# Tuning a helical minibinder against a DksA/TraR zinc finger protein

The starting design is an 87-residue minibinder whose three helices rest against a mostly helical surface of its target, a bacterial zinc finger DksA/TraR C4-type domain-containing protein.

Target sequence: MNKIDLKKYKEKLDKELANLEKELESVGRRNPSNPNDWEAKQPEENIPGADLNEVADSIDDFESNSAILNDLEAKYNNVKLALEKIEEETYGLCEVDGKPIEEARLEANPSARTCKEHINTNLR

Starting binder sequence: SERARRDAFVERLREAIARRRERARRRIRLRLRRSGDPARVERVLRLLDDAFEKGLRLAVELAEEDDDLALDGLEYIQNAQIELLNQ

Backbone model:
Amino acid sequence: MNKIDLKKYKEKLDKELANLEKELESVGRRNPSNPNDWEAKQPEENIPGADLNEVADSIDDFESNSAILNDLEAKYNNVKLALEKIEEETYGLCEVDGKPIEEARLEANPSARTCKEHINTNLR
Amino acid sequence: SERARRDAFVERLREAIARRRERARRRIRLRLRRSGDPARVERVLRLLDDAFEKGLRLAVELAEEDDDLALDGLEYIQNAQIELLNQ
Repeated sequence: MNKIDLKKYKEKLDKELANLEKELESVGRRNPSNPNDWEAKQPEENIPGADLNEVADSIDDFESNSAILNDLEAKYNNVKLALEKIEEETYGLCEVDGKPIEEARLEANPSARTCKEHINTNLR
Repeated sequence: SERARRDAFVERLREAIARRRERARRRIRLRLRRSGDPARVERVLRLLDDAFEKGLRLAVELAEEDDDLALDGLEYIQNAQIELLNQ
């Protein structure tokens, strides 16, 4: 019988969620029509009196924000799912076969959804 | 051979993590550029480098069991990067 330290993982996941929300707000914004969907923030294009370094920094920030947003959204959704599983008392169970996810996997990736055997399974 | 394929995968993993680390270092410098506190910037960059090193070791160790498990090491790195960007 494996007893998962739910308090430990809940604390890790709560911290990850807070950090993800801050980063998503830094690089994007929630879609008002679909709050689980995020849009990249536009750079400030019309800055009167701005020097070239400030304009270049804005363009770099936008390109960087767009490049990481999709990955951040996927991670955000996975962290939310893991927290929901803690509330539903199903955290740490492989979504494919219901068996326990290896603790080493959860230590590295608290949002893991499958055991090692099913890591390549396409989940929706 | 399987050994050659695994070695090539590990080398690609090291290169990808190194590229991600340099991008993360640049983003931290940009985000903190107006702080006026060079010692803070250097401290955050050291913590970032340490996290990337640990995550790389983890990814390589996990890849010995299954190449796809290296992704858990990348998750560790991403979590650390996000935390450091938000201080």

All structures and outcomes here are computed predictions, not measurements.

Binder helix 1 presents a row of arginines to acidic target residues: Arg26 pairs with Asp60, Arg27 and Arg31 with Glu23, Arg33 with Asp57, and Arg34 with Glu54. From helix 2, Leu58 touches target Ala108 and Glu65 pairs with target Lys116. Helix 3 runs from Leu69, lying against target Arg105, Lys116 and Ile119, to Ile82, nestled among target Asn19, Leu20, Leu72 and Lys75.

Every mutation is in the binder and is made on the working design, meaning the best so far.

## L30E + D66Q

What happens when L30E adds a negative charge to helix 1 and D66Q removes one from the loop after helix 2?

The design comes out ahead in the prediction and becomes the working design. Leu30 rests on target Asp57, whereas Glu30 has no lasting partner. Asp66 only grazes target Ile119, but Gln66 hydrogen-bonds to the backbone of target Lys116, and binder Glu65 now also packs against that lysine. The longer, neutral amide may suit this spot better, though neither mutation is tested alone.

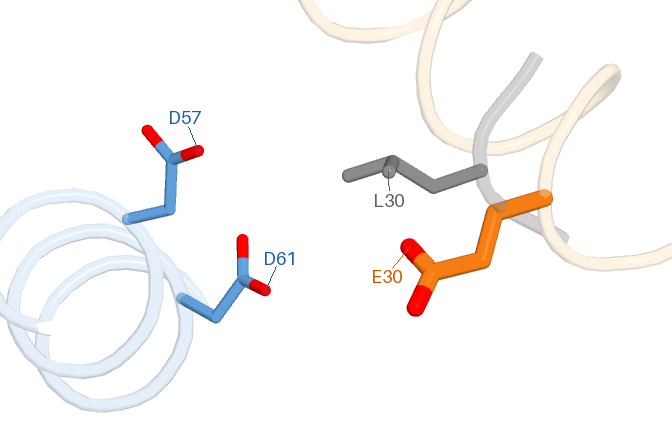
L30E near target Asp57 and Asp61, with the old side chain gray, the new one orange and target residues blue. The close-ups each come from a single predicted structure, whose polar contacts are dashed; the discussion ignores those that don't recur across predictions.

## R27K + D72N

How does the binder take two conservative swaps, R27K in helix 1 and D72N in helix 3?

It comes out far behind in the prediction, with no reliable placement on the target. In the working design, Arg27 pairs with target Glu23, while Asp72 forms a salt bridge with target Arg105 and a hydrogen bond with target Asn109. Lysine keeps its position's charge and asparagine does not, so the loss of the acid is the likelier cause.

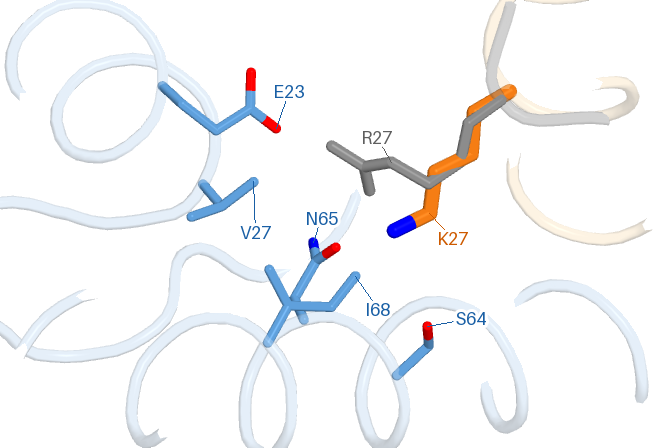
R27K laid onto the earlier pose, near target Glu23, Val27 and Ile68.

## D72E + L85M

What about D72E + L85M, both in helix 3?

The prediction puts this pair far behind, and its pose is uncertain. Leu85 only brushes target Glu23, while Asp72 engages target Arg105 and Asn109. Glutamate keeps the charge but adds a carbon, which suggests that reach matters here too. A cost from the methionine cannot be excluded.

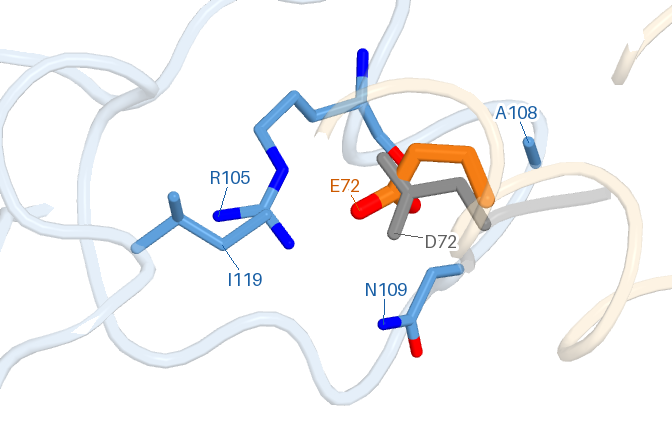
D72E laid onto the earlier pose, beside target Arg105, Ala108, Asn109 and Ile119.

## R27S

Where does R27S, which trades a long charged side chain for a small polar one, leave the binder?

It comes out far ahead in the prediction and is carried forward. Ser27 makes no stable contact, and the salt bridges from both Arg27 and Arg31 to target Glu23 disappear. Earlier in helix 1, Phe9 and Arg12 now lie against target Ile59, and Arg12 pairs with target Asp60. Releasing Glu23 plausibly lets the helix settle onto a better patch, so an existing salt bridge is not always worth keeping.

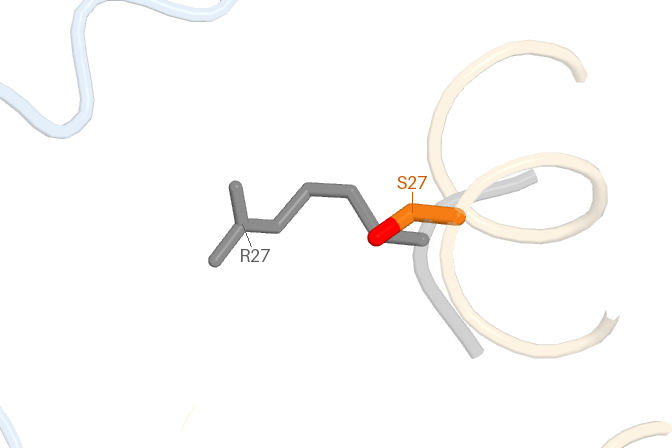
R27S with the old binder laid onto the new pose and no target residue near enough to draw.

## R20W + R23S

What follows when R20W + R23S replaces two more helix 1 arginines?

This design falls behind in the prediction. Arg20 and Arg23 hydrogen-bond to the target backbone at Phe62 and Glu63 respectively, and pack against that stretch. Trp20 merely skims target Leu69, and Ser23 holds nothing steadily. The pose shifts, costing binder Arg12 and Ala16 their contacts with target Glu63, and Ile17 its contact with target Phe62. Long hydrogen-bond donors appear to help position the helix.

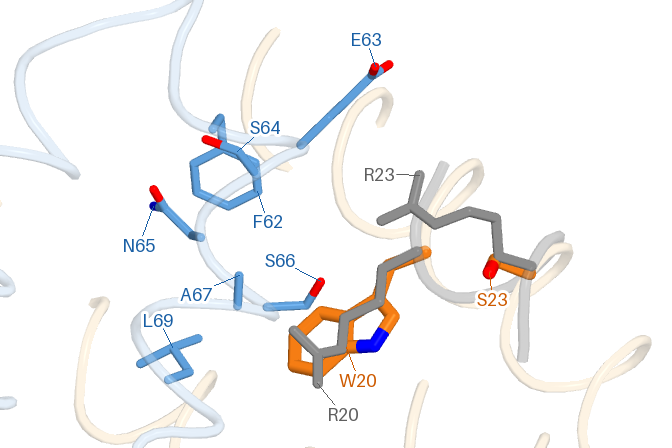
R20W + R23S beside the target stretch from Phe62 to Ala67, and Leu69.

## I77M

How does I77M, one hydrophobic residue for another in helix 3, fare?

Methionine comes out behind in the prediction. Ile77 sits against target Phe62, a contact that Met77 does not maintain. Binder Phe9 and Arg12 also leave target Ile59, and Arg12 loses target Asp60, while Arg31 and Asn86 pick up target Glu23. The branched, less flexible isoleucine may support the seating of helix 1 as well as its own contact.

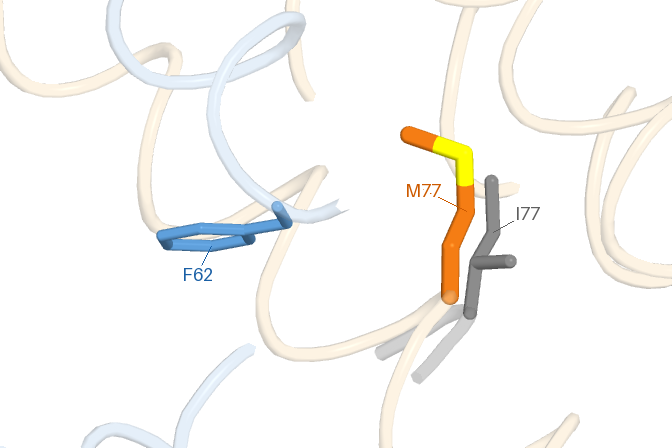
I77M beside target Phe62.

## N79H + E83Y

What do two ring-bearing side chains, N79H + E83Y, do near the end of helix 3?

They leave the design far behind in the prediction. His79 still touches target Glu16 but lacks the hydrogen bond that Asn79 makes to it. Tyr83 leans on target Asn19, giving up the salt bridge from Glu83 to target Lys15. Simple packing seems a poor substitute for matched polar groups on this charged helix.

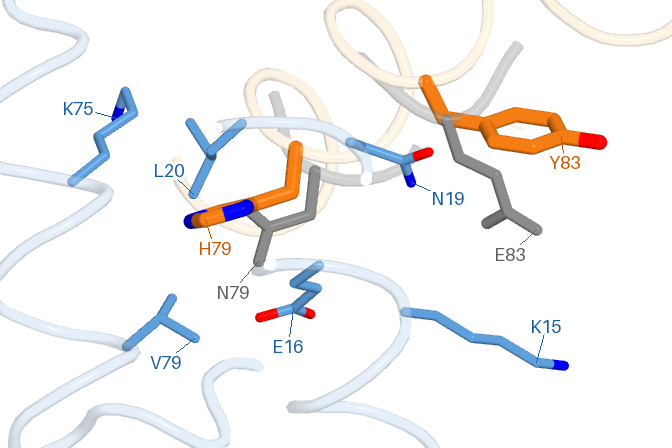
N79H + E83Y with target residues including Lys15, Glu16, Asn19 and Lys75.

## R20M + E83Y

And if E83Y is paired with R20M in helix 1?

In the prediction, the combination comes out behind the working design. Met20 lies against target Phe62 and Glu63, but its side chain cannot donate arginine's hydrogen bond to the backbone. Tyr83 again trades target Lys15 for Asn19. New salt bridges from binder Arg19 and Arg23 to target Asp60 and Glu63 apparently do not make up for the losses.

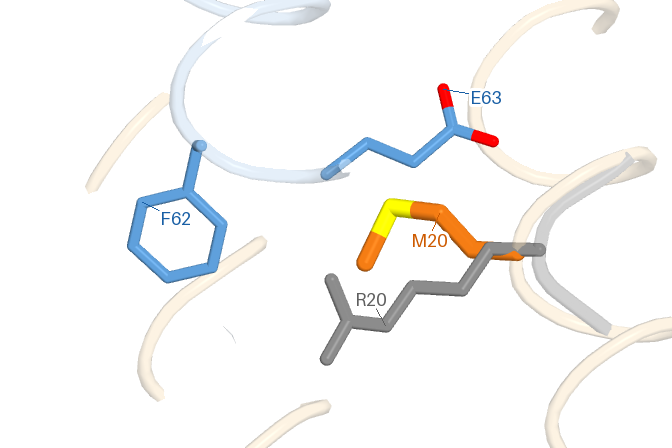
R20M near target Phe62 and Glu63, with the old binder laid onto the new pose.

## A16F + I17V

How does helix 1 respond when A16F + I17V enlarges one residue and trims its neighbor?

The design ends up behind in the prediction. Ala16 touches target Glu63, whereas Phe16 reaches target Ile59 and Phe62. Val17 loses isoleucine's contact with that phenylalanine, binder Arg20 loses its hydrogen bond there, and Arg12 lets go of target Ile59 and Glu63. The new ring may displace useful neighbors, or valine may simply be too short.

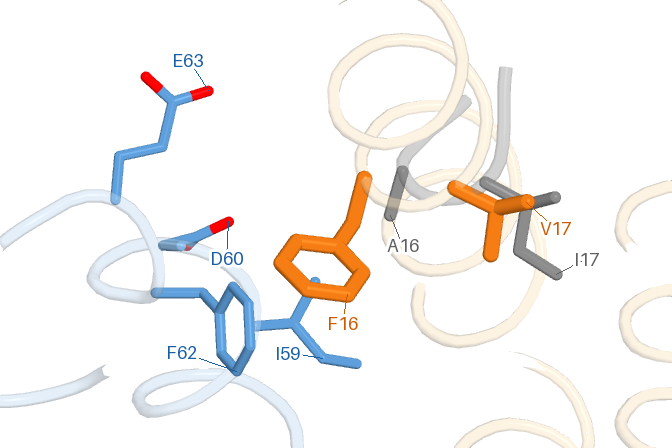
A16F + I17V facing target Ile59, Asp60, Phe62 and Glu63.

## I82P

What does I82P do late in helix 3?

It sends the design far behind in the prediction, and no dependable pose emerges. Ile82 rests against target Asn19 in the working design. Proline removes that branched side chain and lacks the backbone hydrogen a helix relies on, so both packing and helix shape probably suffer.

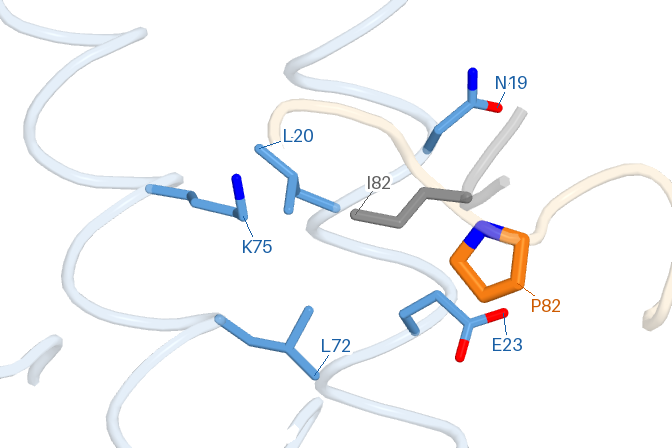
I82P laid onto the earlier pose, among target Asn19, Leu20, Leu72 and Lys75.

## A16P + I82N

What if I82N makes that position polar while A16P changes helix 1?

This design also comes out far behind in the prediction and cannot be placed with confidence. Proline may distort the helix where Ala16 meets target Glu63, and asparagine offers less hydrophobic surface than Ile82. Both replacements at position 82 fit a need for nonpolar bulk, but each design contains a proline that clouds the inference.

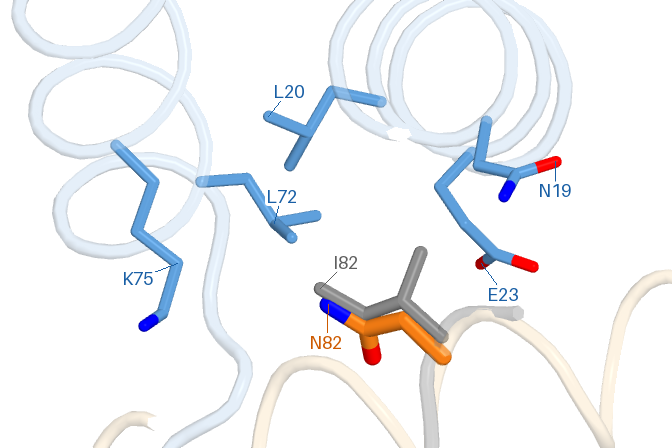
I82N laid onto the earlier pose, among target Asn19, Leu20, Leu72 and Lys75.

## E65L + L74Q

How does E65L + L74Q do, making helix 2 less polar and helix 3 more so?

The prediction places it far behind, without a trustworthy pose. Leucine cannot form the salt bridge from Glu65 to target Lys116. Glutamine puts an amide where Leu74 meets the nonpolar target residues Ile59 and Phe62. Either mismatch could account for the result.

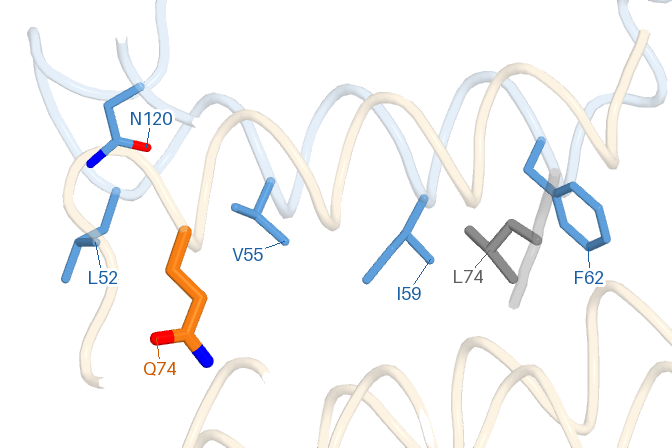
L74Q laid onto the earlier pose, near target Val55, Ile59 and Phe62.

## R20F + E65F

What comes of R20F + E65F, which turns charged residues in helices 1 and 2 aromatic?

The pair lands far behind in the prediction, and its docking is unresolved. Phenylalanine can supply neither the hydrogen bond from Arg20 to the backbone of target Phe62 nor the charge that Glu65 offers target Lys116. Every replacement at these positions points to a need for polar contacts, although none is tested singly.

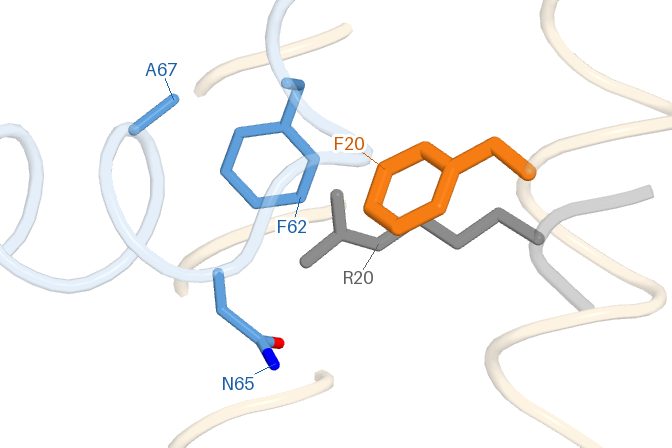
R20F near target Phe62, Asn65 and Ala67.

## G73V

What is the effect of giving a helix 3 glycine a side chain with G73V?

The design comes out far behind in the prediction, with no convincing pose. Gly73 has no regular contact with the target, so lost contacts do not explain this. One possibility is that valine crowds the binder's own helices.

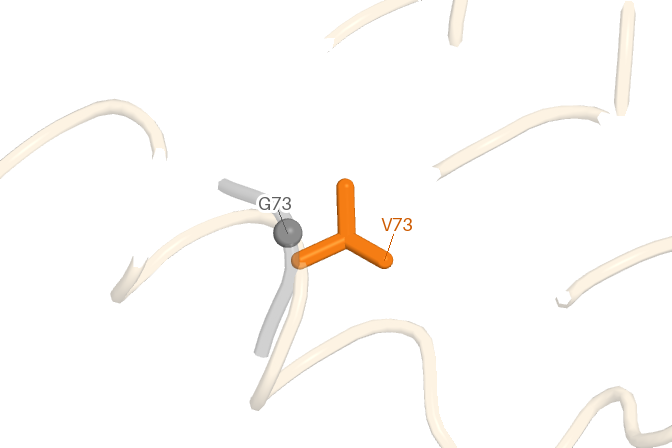
G73V, with no target residue near enough to draw.

## R57A + I77M

How does I77M fare alongside R57A in helix 2?

Together they come out far behind in the prediction. Neither Arg57 nor Ala57 steadily touches the target. Met77 again loses target Phe62, the pose moves, and the links from binder Phe9 and Arg12 to the target's Ile59–Asp60 patch break. The drop is larger than for I77M alone, hinting at an indirect role for Arg57 that the contacts do not reveal.

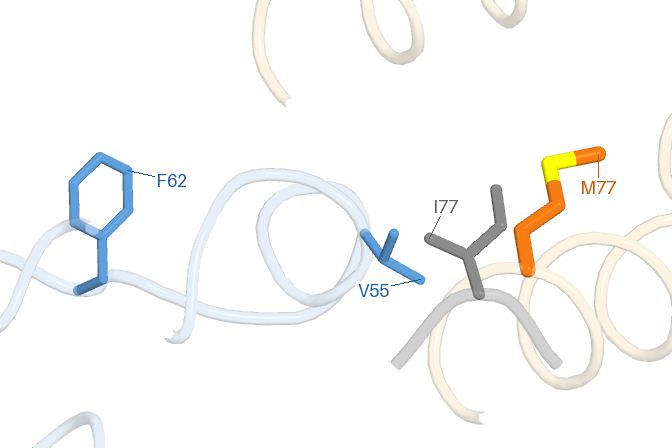
I77M near target Val55 and Phe62.

## L58M + D68A

What results from L58M in helix 2 together with D68A early in helix 3?

This design comes out ahead in the prediction, and both mutations are kept. Met58 retains leucine's contact with target Ala108 and extends to Glu107. Ala68 rests on target Ile119 as Asp68 does, while binder Gln78 loses a hydrogen bond to target Lys75. The gain may come from methionine's reach, from removing a charge beside a nonpolar residue, or from both.

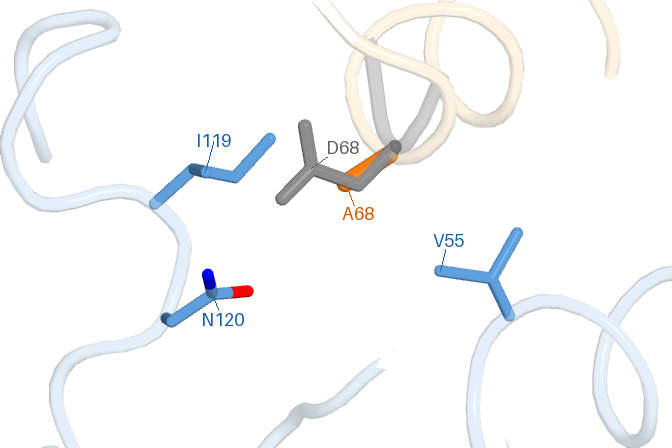
D68A near target Val55, Ile119 and Asn120.

## What does this target want from a binder?

The best design overall carries R27S + L30E + L58M + D66Q + D68A. It comes out far ahead of the start in the prediction, with a confidently modelled interface.

Final binder sequence: SERARRDAFVERLREAIARRRERARRSIRERLRRSGDPARVERVLRLLDDAFEKGLRMAVELAEEQDALALDGLEYIQNAQIELLNQ

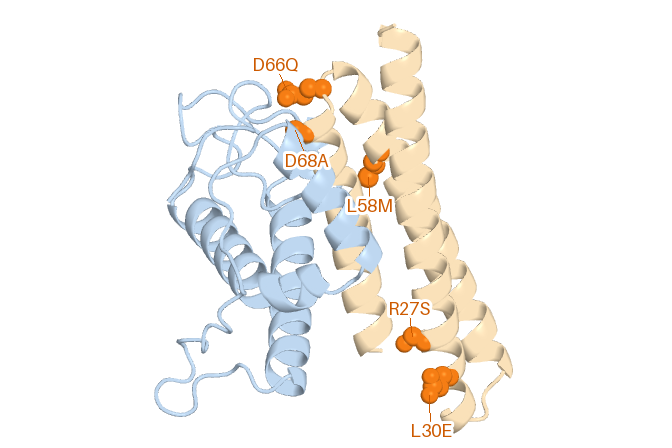
The whole final complex, with the target pale blue, the binder pale orange and side chains that differ from the start as orange spheres.

The predictions favor hydrophobic cover for target Ile59 and Phe62, supplied by binder Phe9, Leu13, Ile17, Leu74 and Ile77. Arginines border this patch: Arg12 and Arg19 meet the acidic surface at target Asp60 and Glu63, while Arg20 and Arg23 hydrogen-bond to the target backbone. Nonpolar Met58, Leu69 and Ile82 provide further packing.

They also favor closely matched polar partners: binder Glu65 and Gln66 for target Lys116, Asp72 for target Arg105 and Asn109, Glu75 for target Lys75, Asn79 for target Glu16 and Lys75, and Glu83 for target Lys15. The clearest single gain is a small serine at binder position 27, which gives up the pairing with target Glu23.

The predictions argue against prolines within the contact helices, valine at binder position 73 and methionine at 77. With less certainty, because those mutations come in pairs, they also disfavor lengthening or neutralizing Asp72 and exchanging the polar contacts of Arg20, Glu65, Asn79 or Glu83 for bulk.